# Minibinder design against a Malikia spinosa thioesterase

The target is a thioesterase from Malikia spinosa.

Target sequence: MPRLQFQPAARYAFATEMPIEPGQINEGGHLDNVQLLALVSVARTRFFTWLGYSVLDVAGHAFFVADQAVQYRSEGQPGEVLRIEMTPADLNPKGFDLMFRVSAAQSGREVALGKIGLVCVDMVSRKPSPMPEAFSQRLCAD

Starting binder sequence: SFYILEELFELIYYIDFEELYELFKSMGSEVAEYITKEEFKKDKDFWIEYAKKKLKEYKKYLKN

Modelled complex:
């Protein structure tokens, strides 16, 4: 089965760290892939908070994950702290992509690369809608 | 994981909008979690264009 081949972004505007918890380890002795994506979801929430917003409230709009792709590069190991870096890319009037890189914070070892497709939705109409101008400007500031 | 790209290929050929929502739903997309099928249908042109754009983009990653 063909696999996605991502290249890391030249720069990531945001980073956060989260330890791998014992309950996130699968029977094979490493970080469960579903748990990795859950940690990326938390990092996305932190990214919006860092911008000064929340995922579900950007001036009456929300950003929903429409699509997501991940390339696993190595396994997260018990005791590691994950560093999750994020940066916006491919901005358009009604959304953007959030590029991410997951690494082991201690060693720098790459764990995963991916991207999250985000669509801006007006929460009253439930329609894809233009991003608020202030938010678009904030995305570009860093 | 690549499960999204192959299904999008089929969608592009037929432009069967009814199947597009079910595709988002089967992928676990937040679109299908927070937007009903009826709401999704109101913006048919947007969602078809979004899917076509993503297929073109993901094709580039497969060639690299």
């Amino acid at each position: 089965m063909p696999r996605l081949q991502f290249q890391p972004a030249a720069r990531y505007a945001f980073a956060t760290e989260m330890p791998i918890e014992p309950g996130q380890i699968n029977e094979g002795g490493h970080l469960d892939n579903v748990q990795l994506l859950a940690l990326v979801s938390v990092a996305r929430t932190r990214f919006f908070t860092w911008l000064g917003y929340s995922v579900l409230d950007v001036a009456g709009h929300a950003f929903f994950v429409a699509d997501q792709a991940v390339q696993y590069r190595s396994e997260g190991q018990p005791g590691e702290v994950l560093r999750i870096e994020m940066t916006p890319a491919d901005l358009n009037p009604k959304g953007f992509d959030l590029m991410f890189r997951v690494s082991a914070a201690q060693s720098g070892r790459e764990v995963a690369l991916g991207k999250i497709g985000l669509v801006c939705v007006d929460m009253v109409s439930r329609k894809p809608s233009p991003m608020p101008e202030a938010f678009s400007q904030r995305l570009c500031a860093d | 994981s690549f499960y999204i790209l192959e299904e999008l290929f089929e969608l592009i050929y037929y432009i069967d909008f009814e199947e597009l929502y079910e595709l988002f739903k089967s992928m676990g997309s937040e679109v299908a979690e927070y937007i009903t099928k009826e709401e999704f249908k109101k913006d048919k042109d947007f969602w078809i264009e979004y899917a076509k754009k993503k297929l073109k983009e993901y094709k580039k990653y497969l060639k690299n």

All structures and outcomes here are computational predictions, judged at the binding interface, and none has been measured.

## Trial 1

Ser1Asn, Phe2Trp, Ser29Leu and Trp47Ala are together predicted to be strongly unfavorable for binding. The variant cannot be placed reliably on the target, so only the parent's contacts offer clues. Binder Ser1 has no stable partner, and Phe2 rests on target Arg3 and Leu4. The binder's loop residue Ser29 hydrogen-bonds to the backbone of target Val65 and Ala66, while Trp47 in helix 4 covers target Val119 and Pro128. Leucine lacks serine's hydroxyl and alanine cannot fill the space of an indole, so either loss could matter. The starting design remains the parent.

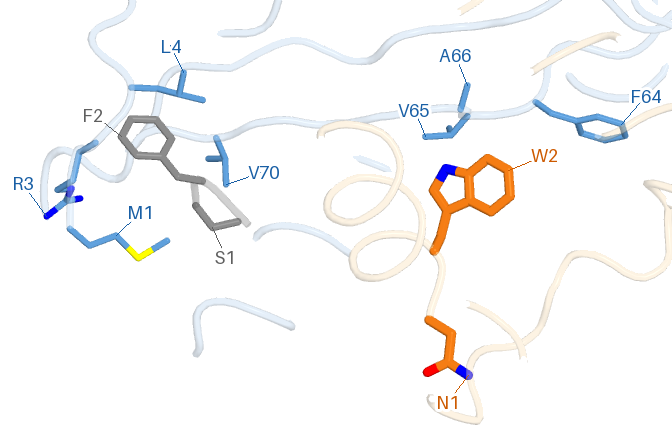
Phe2Trp and Ser1Asn overlaid on the parent's pose, with old side chains in gray, new ones in orange and target residues, including Arg3 and Leu4, in blue. Dashes in these pictures mark polar contacts in a single prediction; the text goes by what most predictions agree on, which may be fewer bonds.

## Trial 2

Tyr50Phe, Tyr61Phe and Leu62Lys on this target: a probable impairment in the model. Binder Phe50, in helix 4, still lies against target Ala66, Asp67 and Val119, but has no hydroxyl to bond with Asp67. Binder Phe61 keeps target Phe6 and gains Leu4, while losing Lys115 and the backbone hydrogen bond to Gln5. Binder Lys62 holds target Pro2 but releases Leu4. The binder's Asp43 also loses its salt bridge to target Lys127. The cost may be spread over these changes, and none is kept.

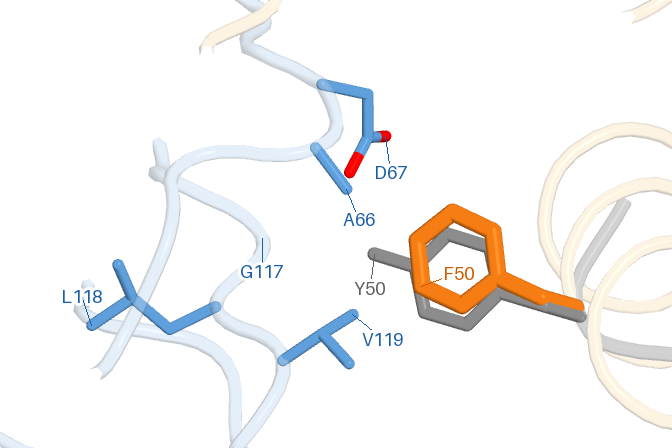
Tyr50Phe beside target Ala66, Asp67 and Val119.

## Trial 3

The prediction is that Phe2Ile, Glu39Asp, Tyr58Leu and Leu62Phe weaken binding. The clearest loss is in binder helix 4, where Tyr58 hydrogen-bonds to target Asp67 and contacts Ala69 and Lys115. The shorter, nonpolar leucine makes no lasting contact. Binder Ile2 only grazes the target, Asp39 stays against target Arg126, and Phe62 adds target Arg3 to Pro2 and Leu4. Losing the tyrosine is a plausible cause, though it is not tested alone. The parent stays.

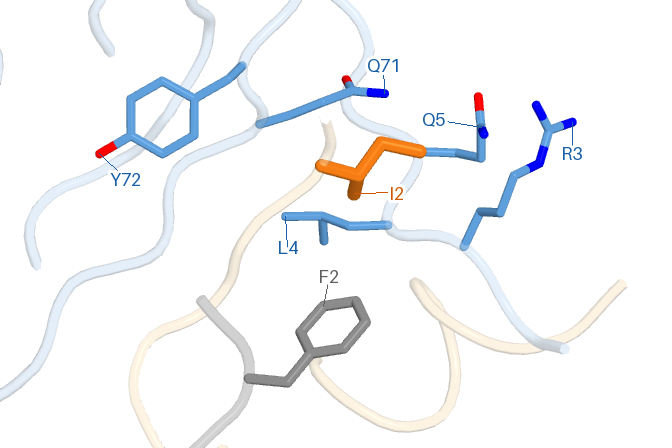
Phe2Ile near target Arg3, Leu4 and Gln71, with the parent overlaid on the variant's pose.

## Trial 4

Ile4Phe, Val31Ile, Ile35Phe and Glu57Gln are predicted to be favorable for binding. In the parent, Glu57 of binder helix 4 forms a salt bridge with target Lys115 but sits close to the like charges of Asp90 and Asp97. Glutamine's neutral amide hydrogen-bonds to Asp90, Asp97 and Lys115, which probably turns a repulsion into an attraction.

In a binder loop, Phe35 keeps target Val121 and trades Phe64 for Arg126, and nearby binder Glu39 now forms a salt bridge with that arginine. Binder Ile31 rests on target Ala66 as valine did, and position 4 stays off the interface. The credit cannot be divided, and all four mutations pass into the new parent.

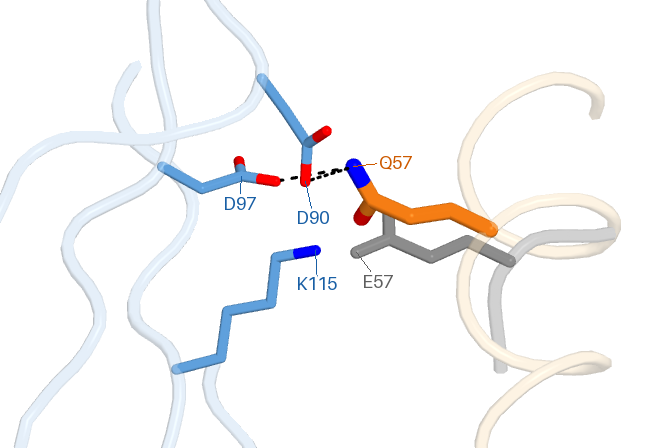
Glu57Gln among target Asp90, Asp97 and Lys115.

## Trial 5

Phe2Trp, Lys53Leu and Lys60Leu on this target: probably a wash, by prediction. Binder Trp2 gives up phenylalanine's contact with target Arg3 and Leu4. In binder helix 4, position 53 only brushes target Asn92 and position 60 has no stable partner, whether lysine or leucine. Binder Gln57 also loses its hydrogen bond to target Asp90. These contacts appear dispensable, and Phe2Trp now looks an unlikely sole cause of the trial 1 result. The parent is unchanged.

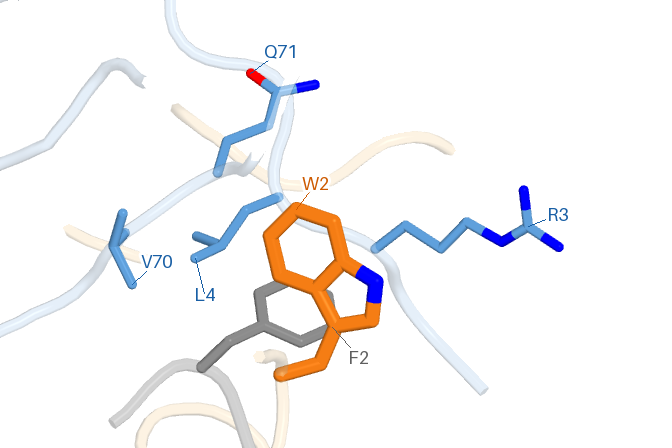
Phe2Trp near target Arg3, Leu4 and Val70.

## Trial 6

Phe24Tyr, Ser29Gly, Ile31Val and Phe46Tyr are expected to weaken binding. Without a side chain, binder Gly29 loses serine's hydrogen bonds to the backbone of target Val65 and Ala66, and barely meets that strand. The other mutations preserve their contacts: binder Tyr24 grazes target Ala66, Val31 rests on it, and Tyr46 covers target Lys94, Val119 and Pro128. The missing serine hydroxyl is the likeliest explanation, and a new backbone bond from binder Met27 to target Gln68 does not appear to compensate. Nothing is carried forward.

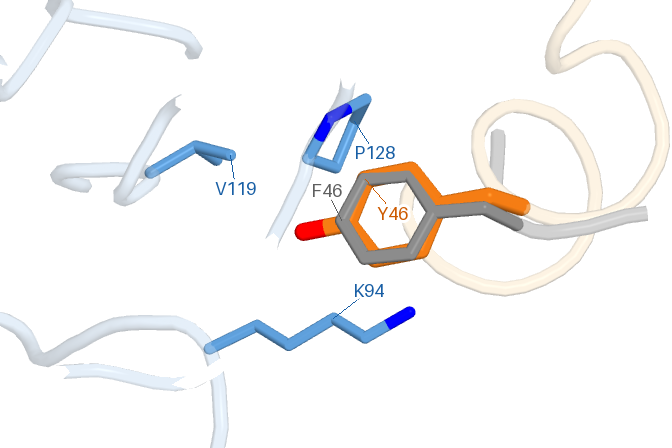
Phe46Tyr against target Lys94, Val119 and Pro128.

## Trial 7

Leu5Phe, Gln57Tyr and Asn64Trp are predicted to be roughly neutral for binding. Binder Tyr57 keeps the packing and hydrogen bond with target Lys115, but not the bonds to Asp90 and Asp97. Binder Phe5 in helix 1 reaches target Leu4, and the terminal Trp64 settles on target Pro2. These gains may offset the losses, or position 57 may mainly need to be uncharged. The parent is retained.

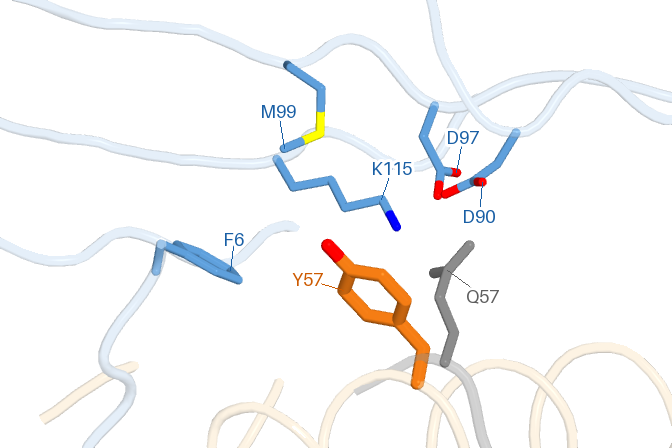
Gln57Tyr beside target Asp90, Asp97 and Lys115.

## Trial 8

Leu5Ala, Glu30Pro, Tyr34His and Phe35Met on this target: a predicted impairment. Glu30, in binder helix 3, forms a salt bridge with target Arg44, leans on Phe64 and hydrogen-bonds to the backbone of Val65. Proline has neither a charge nor a backbone NH, and retains only packing against Val65, which could explain the decline. Binder His34 keeps tyrosine's contacts with target Phe64 and Arg126, Met35 shifts from target Val121 and Arg126 to Phe64, and position 5 has no steady partner either way. The mutations are dropped.

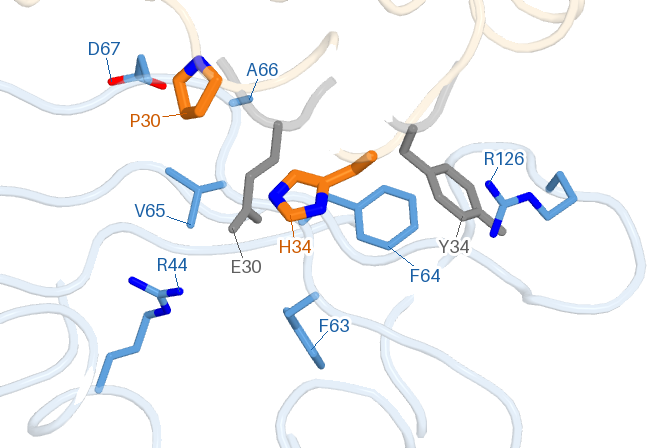
Glu30Pro and Tyr34His near target Arg44, Phe64, Val65 and Arg126.

## Trial 9

The prediction is that Phe2Gly, Glu30Pro, Asp43Leu and Tyr61Phe greatly weaken binding. No dependable pose emerges. Besides removing the binder's Phe2 ring and Glu30 anchor, the mutations take away the charge that pairs binder Asp43 with target Lys127. Binder Tyr61, which hydrogen-bonds to target Lys115 in this parent, loses its hydroxyl. Glu30Pro still allows a pose in trial 8, so accumulated polar losses may be responsible. The parent stays.

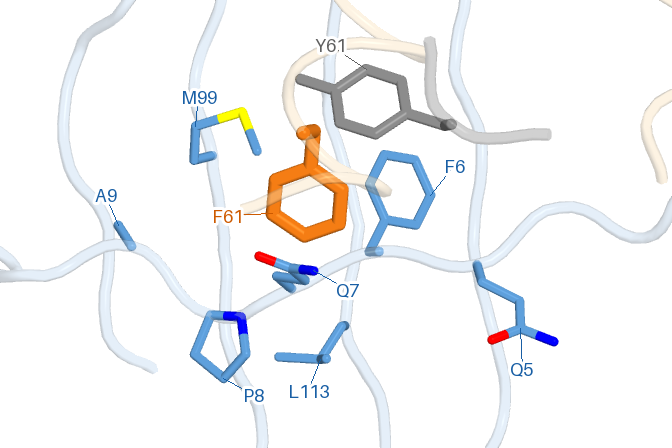
Tyr61Phe near target Gln5 and Phe6, with the variant overlaid on the parent's pose.

## Trial 10

Glu39Ala, Phe46Trp, Tyr50Val and Lys60Gln are predicted to be highly unfavorable for binding. The model gives no trustworthy complex. In the parent, binder Phe46 and Tyr50 both press on target Val119 from helix 4. Tryptophan may crowd this patch, while valine is probably too short to cover it and lacks the hydroxyl for target Asp67. Binder Ala39 cannot form the salt bridge to target Arg126, and Lys60 has no stable contact to lose. None is kept.

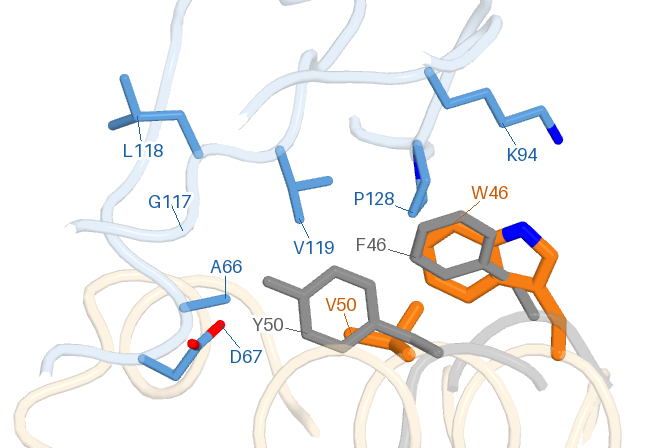
Tyr50Val and Phe46Trp overlaid on the parent's pose, near target Asp67, Val119 and Pro128.

## Trial 11

Phe2Tyr, Tyr3Ser and Leu55Lys on this target: a probable improvement in the model. Binder Tyr2, in the N-terminal loop, leaves target Arg3 and Leu4 and only skims Val70 and Tyr72. Binder positions 3 and 55 have no steady target contact before or after. The contacts do not explain the gain. All three mutations are carried into the new parent.

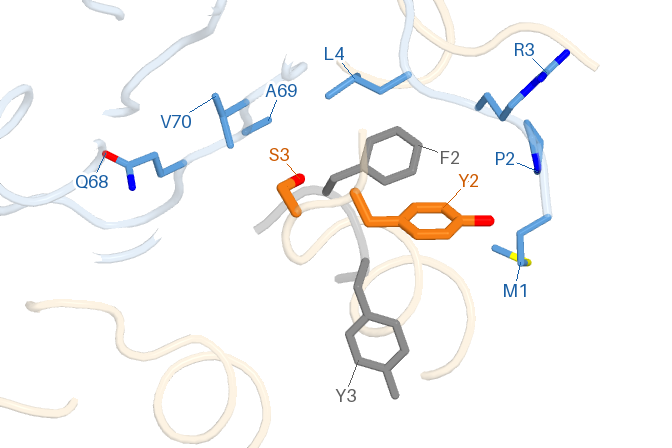
Phe2Tyr and Tyr3Ser near target Arg3, Leu4 and Val70.

## Trial 12

Phe9Leu, Phe24Leu and Leu62Val are expected to weaken binding. Near the binder's C-terminus, Leu62 spans target Pro2 and Leu4, whereas the shorter valine reaches only Pro2. Binder position 9 in helix 1 stays away from the target, and position 24 in helix 2 still just grazes target Ala66. The lost hydrophobic contact may be the cause, although shrinking two phenylalanines could also loosen the binder's fold. The parent is unchanged.

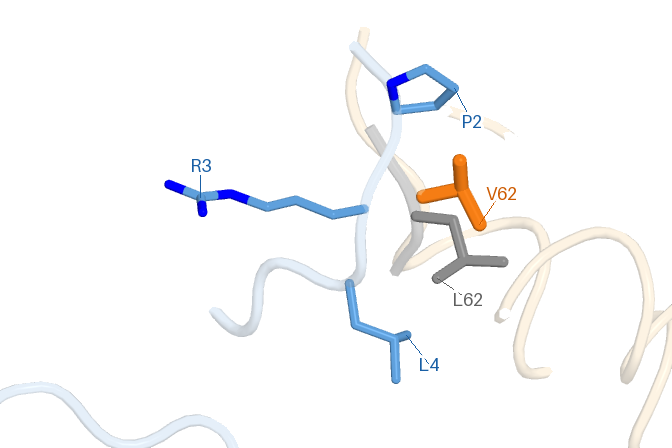
Leu62Val beside target Pro2, Arg3 and Leu4.

## Trial 13

Leu5Val, Ser29Gly and Leu62Val are predicted to be strongly unfavorable for binding. Binder Leu5 touches target Leu4 in this parent, and valine preserves that contact. Binder Gly29 again loses the hydrogen bonds to target Val65 and Ala66, and Val62 again lets go of target Leu4. Weakening two separate parts of the interface may account for the large drop, despite new contacts between binder Tyr58 and target Lys115. The mutations are dropped.

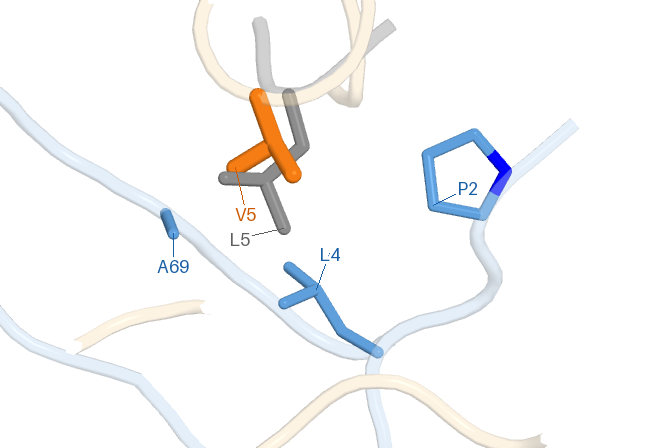
Leu5Val near target Pro2, Leu4 and Ala69.

## Trial 14

Ser1Gln, Phe4Tyr and Leu62Gly on this target: a predicted impairment. Binder Gln1 only brushes target Tyr72, and position 4 remains off the interface. Binder Gly62 has no side chain to lay on target Pro2 and Leu4 and is left barely in contact. As the only substantial contact change, this points to a role for the leucine. The parent stays.

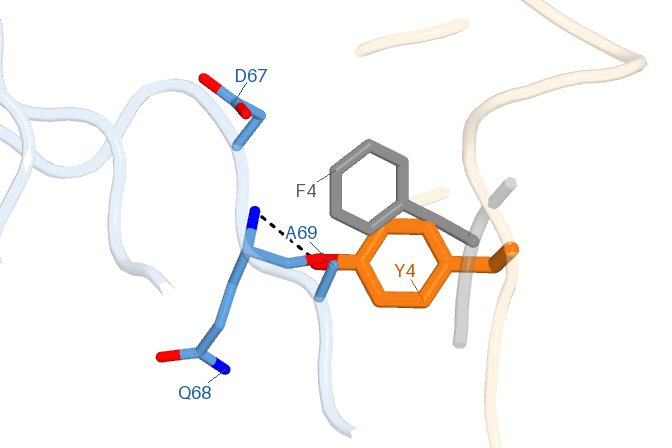
Phe4Tyr shown with target Asp67, Gln68 and Ala69.

## Trial 15

The prediction is that Glu22Asn, Phe24Leu and Leu62Val weaken binding. Position 22 in binder helix 2 has no stable target partner as either residue. As in trial 12, binder Leu24 grazes target Ala66 and Val62 loses target Leu4. The repeated outcome implicates this shared pair without separating its members. Nothing is carried forward.

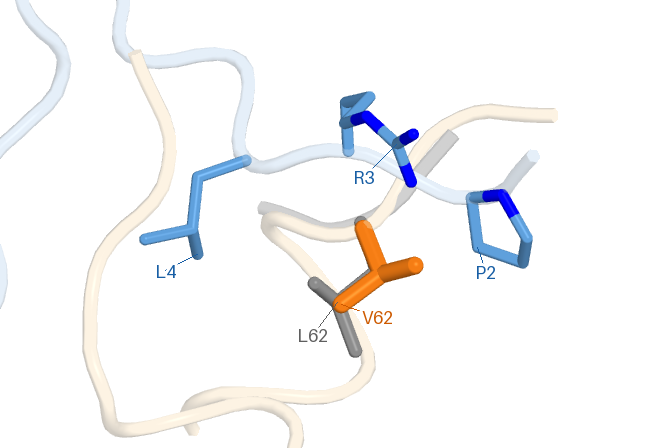
Leu62Val shown with target Pro2, Arg3 and Leu4.

## Trial 16

Phe4Val, Tyr34Asn, Glu39Trp and Lys42Asp are predicted to be highly unfavorable for binding. Binder Asn34 stays on target Phe64 but loses the backbone hydrogen bond to Arg126. Binder Trp39 contacts target Arg126 and Pro128 and bonds to the arginine's backbone, at the price of glutamate's salt bridge. Binder Phe35 also slips off target Val121. Binder position 4 remains unengaged, and position 42 still just skims target Lys127. Added bulk seems a poor substitute for the parent's arrangement around target Arg126. The parent is retained.

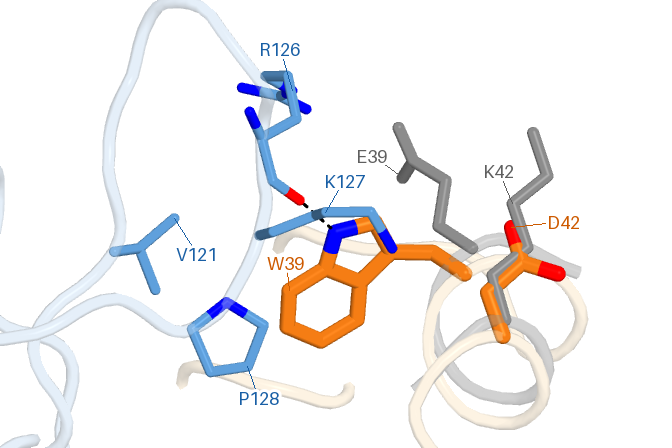
Glu39Trp and Lys42Asp near target Arg126, Lys127 and Pro128.

## Trial 17

Phe9Trp, Glu39Arg, Leu62Val and Lys63Arg on this target: probably a severe impairment, by prediction. The variant finds no reliable placement. Binder Arg39 would put a positive charge beside target Arg126, replacing a salt bridge with likely repulsion, and Val62 shortens the side chain that reaches target Leu4. Binder Lys63 rests on target Gln5 and pairs with Arg3 through the backbone, which arginine could in principle also do. Binder Phe9 lies off the interface, so any effect there is probably indirect. None is kept.

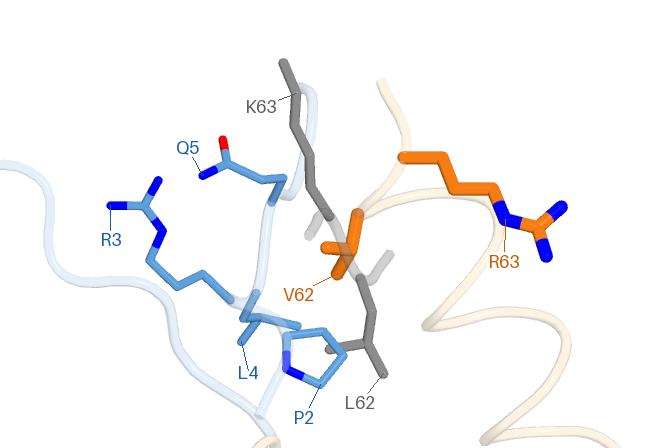
Leu62Val and Lys63Arg overlaid on the parent's pose, beside target Pro2, Arg3, Leu4 and Gln5.

## Trial 18

Glu30Asn, Trp47Phe, Tyr58Gln and Leu62Gln are expected to weaken binding sharply. No credible pose is found, and every mutation alters a contact residue. Binder Asn30 lacks the charge for target Arg44, and Phe47 offers less surface to target Val119 and Pro128. Binder Gln58 replaces the tyrosine that reaches target Asp67 and Ala69, while Gln62 brings a polar group to target Pro2 and Leu4. The individual costs are unknown, and the parent stays.

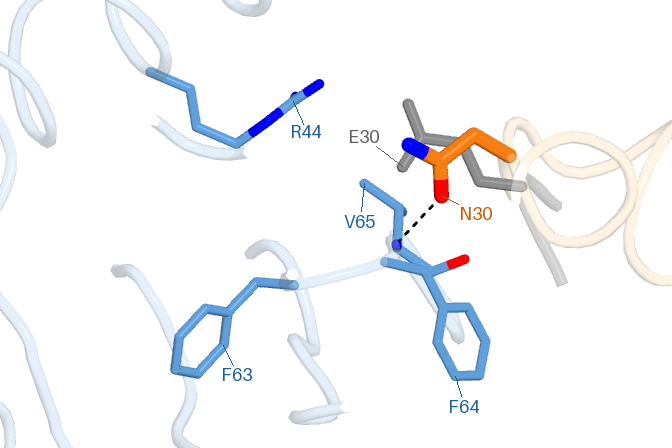
Glu30Asn near target Arg44, Phe64 and Val65.

## Best design

The best design comes from trial 11. It carries Phe2Tyr, Tyr3Ser, Ile4Phe, Val31Ile, Ile35Phe, Leu55Lys and Glu57Gln. Its interface is modelled with confidence, and it is predicted to bind better than the starting design.

Final sequence: SYSFLEELFELIYYIDFEELYELFKSMGSEIAEYFTKEEFKKDKDFWIEYAKKKKKQYKKYLKN

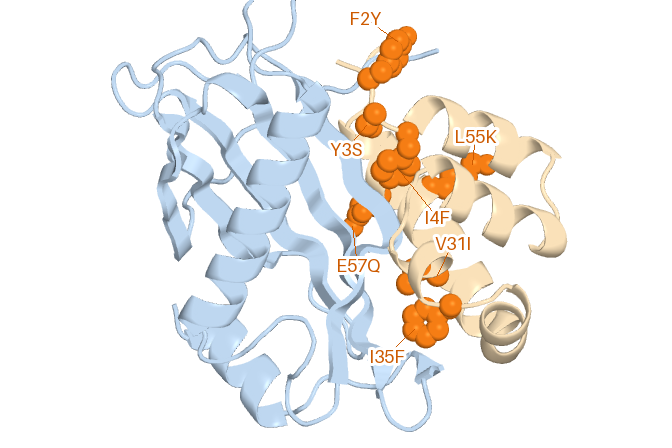
The whole final complex, with the target in pale blue, the binder in pale orange and side chains that differ from the start as orange spheres.

## What the target wants from a binder

Because the mutations come in groups, preferences at single positions are inferences.

Along the target strand from Phe64 to Ala69, the predictions favor a small hydroxyl at binder position 29 and glutamate at 30, which bonds to the target backbone and reaches Arg44. They favor tyrosines at binder positions 50 and 58 for target Asp67, which also pairs with binder Lys54. Binder Phe46 and Trp47 supply aromatic cover for target Val119 and Pro128, while Tyr34 and Phe35 rest on target Phe64.

The predictions also favor matching local charge: acids at binder positions 39 and 43 for target Arg126 and Lys127, and an uncharged hydrogen-bonding residue at 57, between target Asp90, Asp97 and Lys115. At the target's N-terminus, they favor binder Tyr61 on Gln5 and Phe6, and Leu62 across Pro2 and Leu4. Every variant that replaces this leucine fares worse. Binder positions 2, 53 and 60 appear more tolerant.

The changes to avoid, on these predictions, are glycine at binder position 29, loss of the acid at 30 or 39, a negative charge at 57, and trimming the aromatic side chains or tyrosine hydroxyls that helix 4 presents to the target.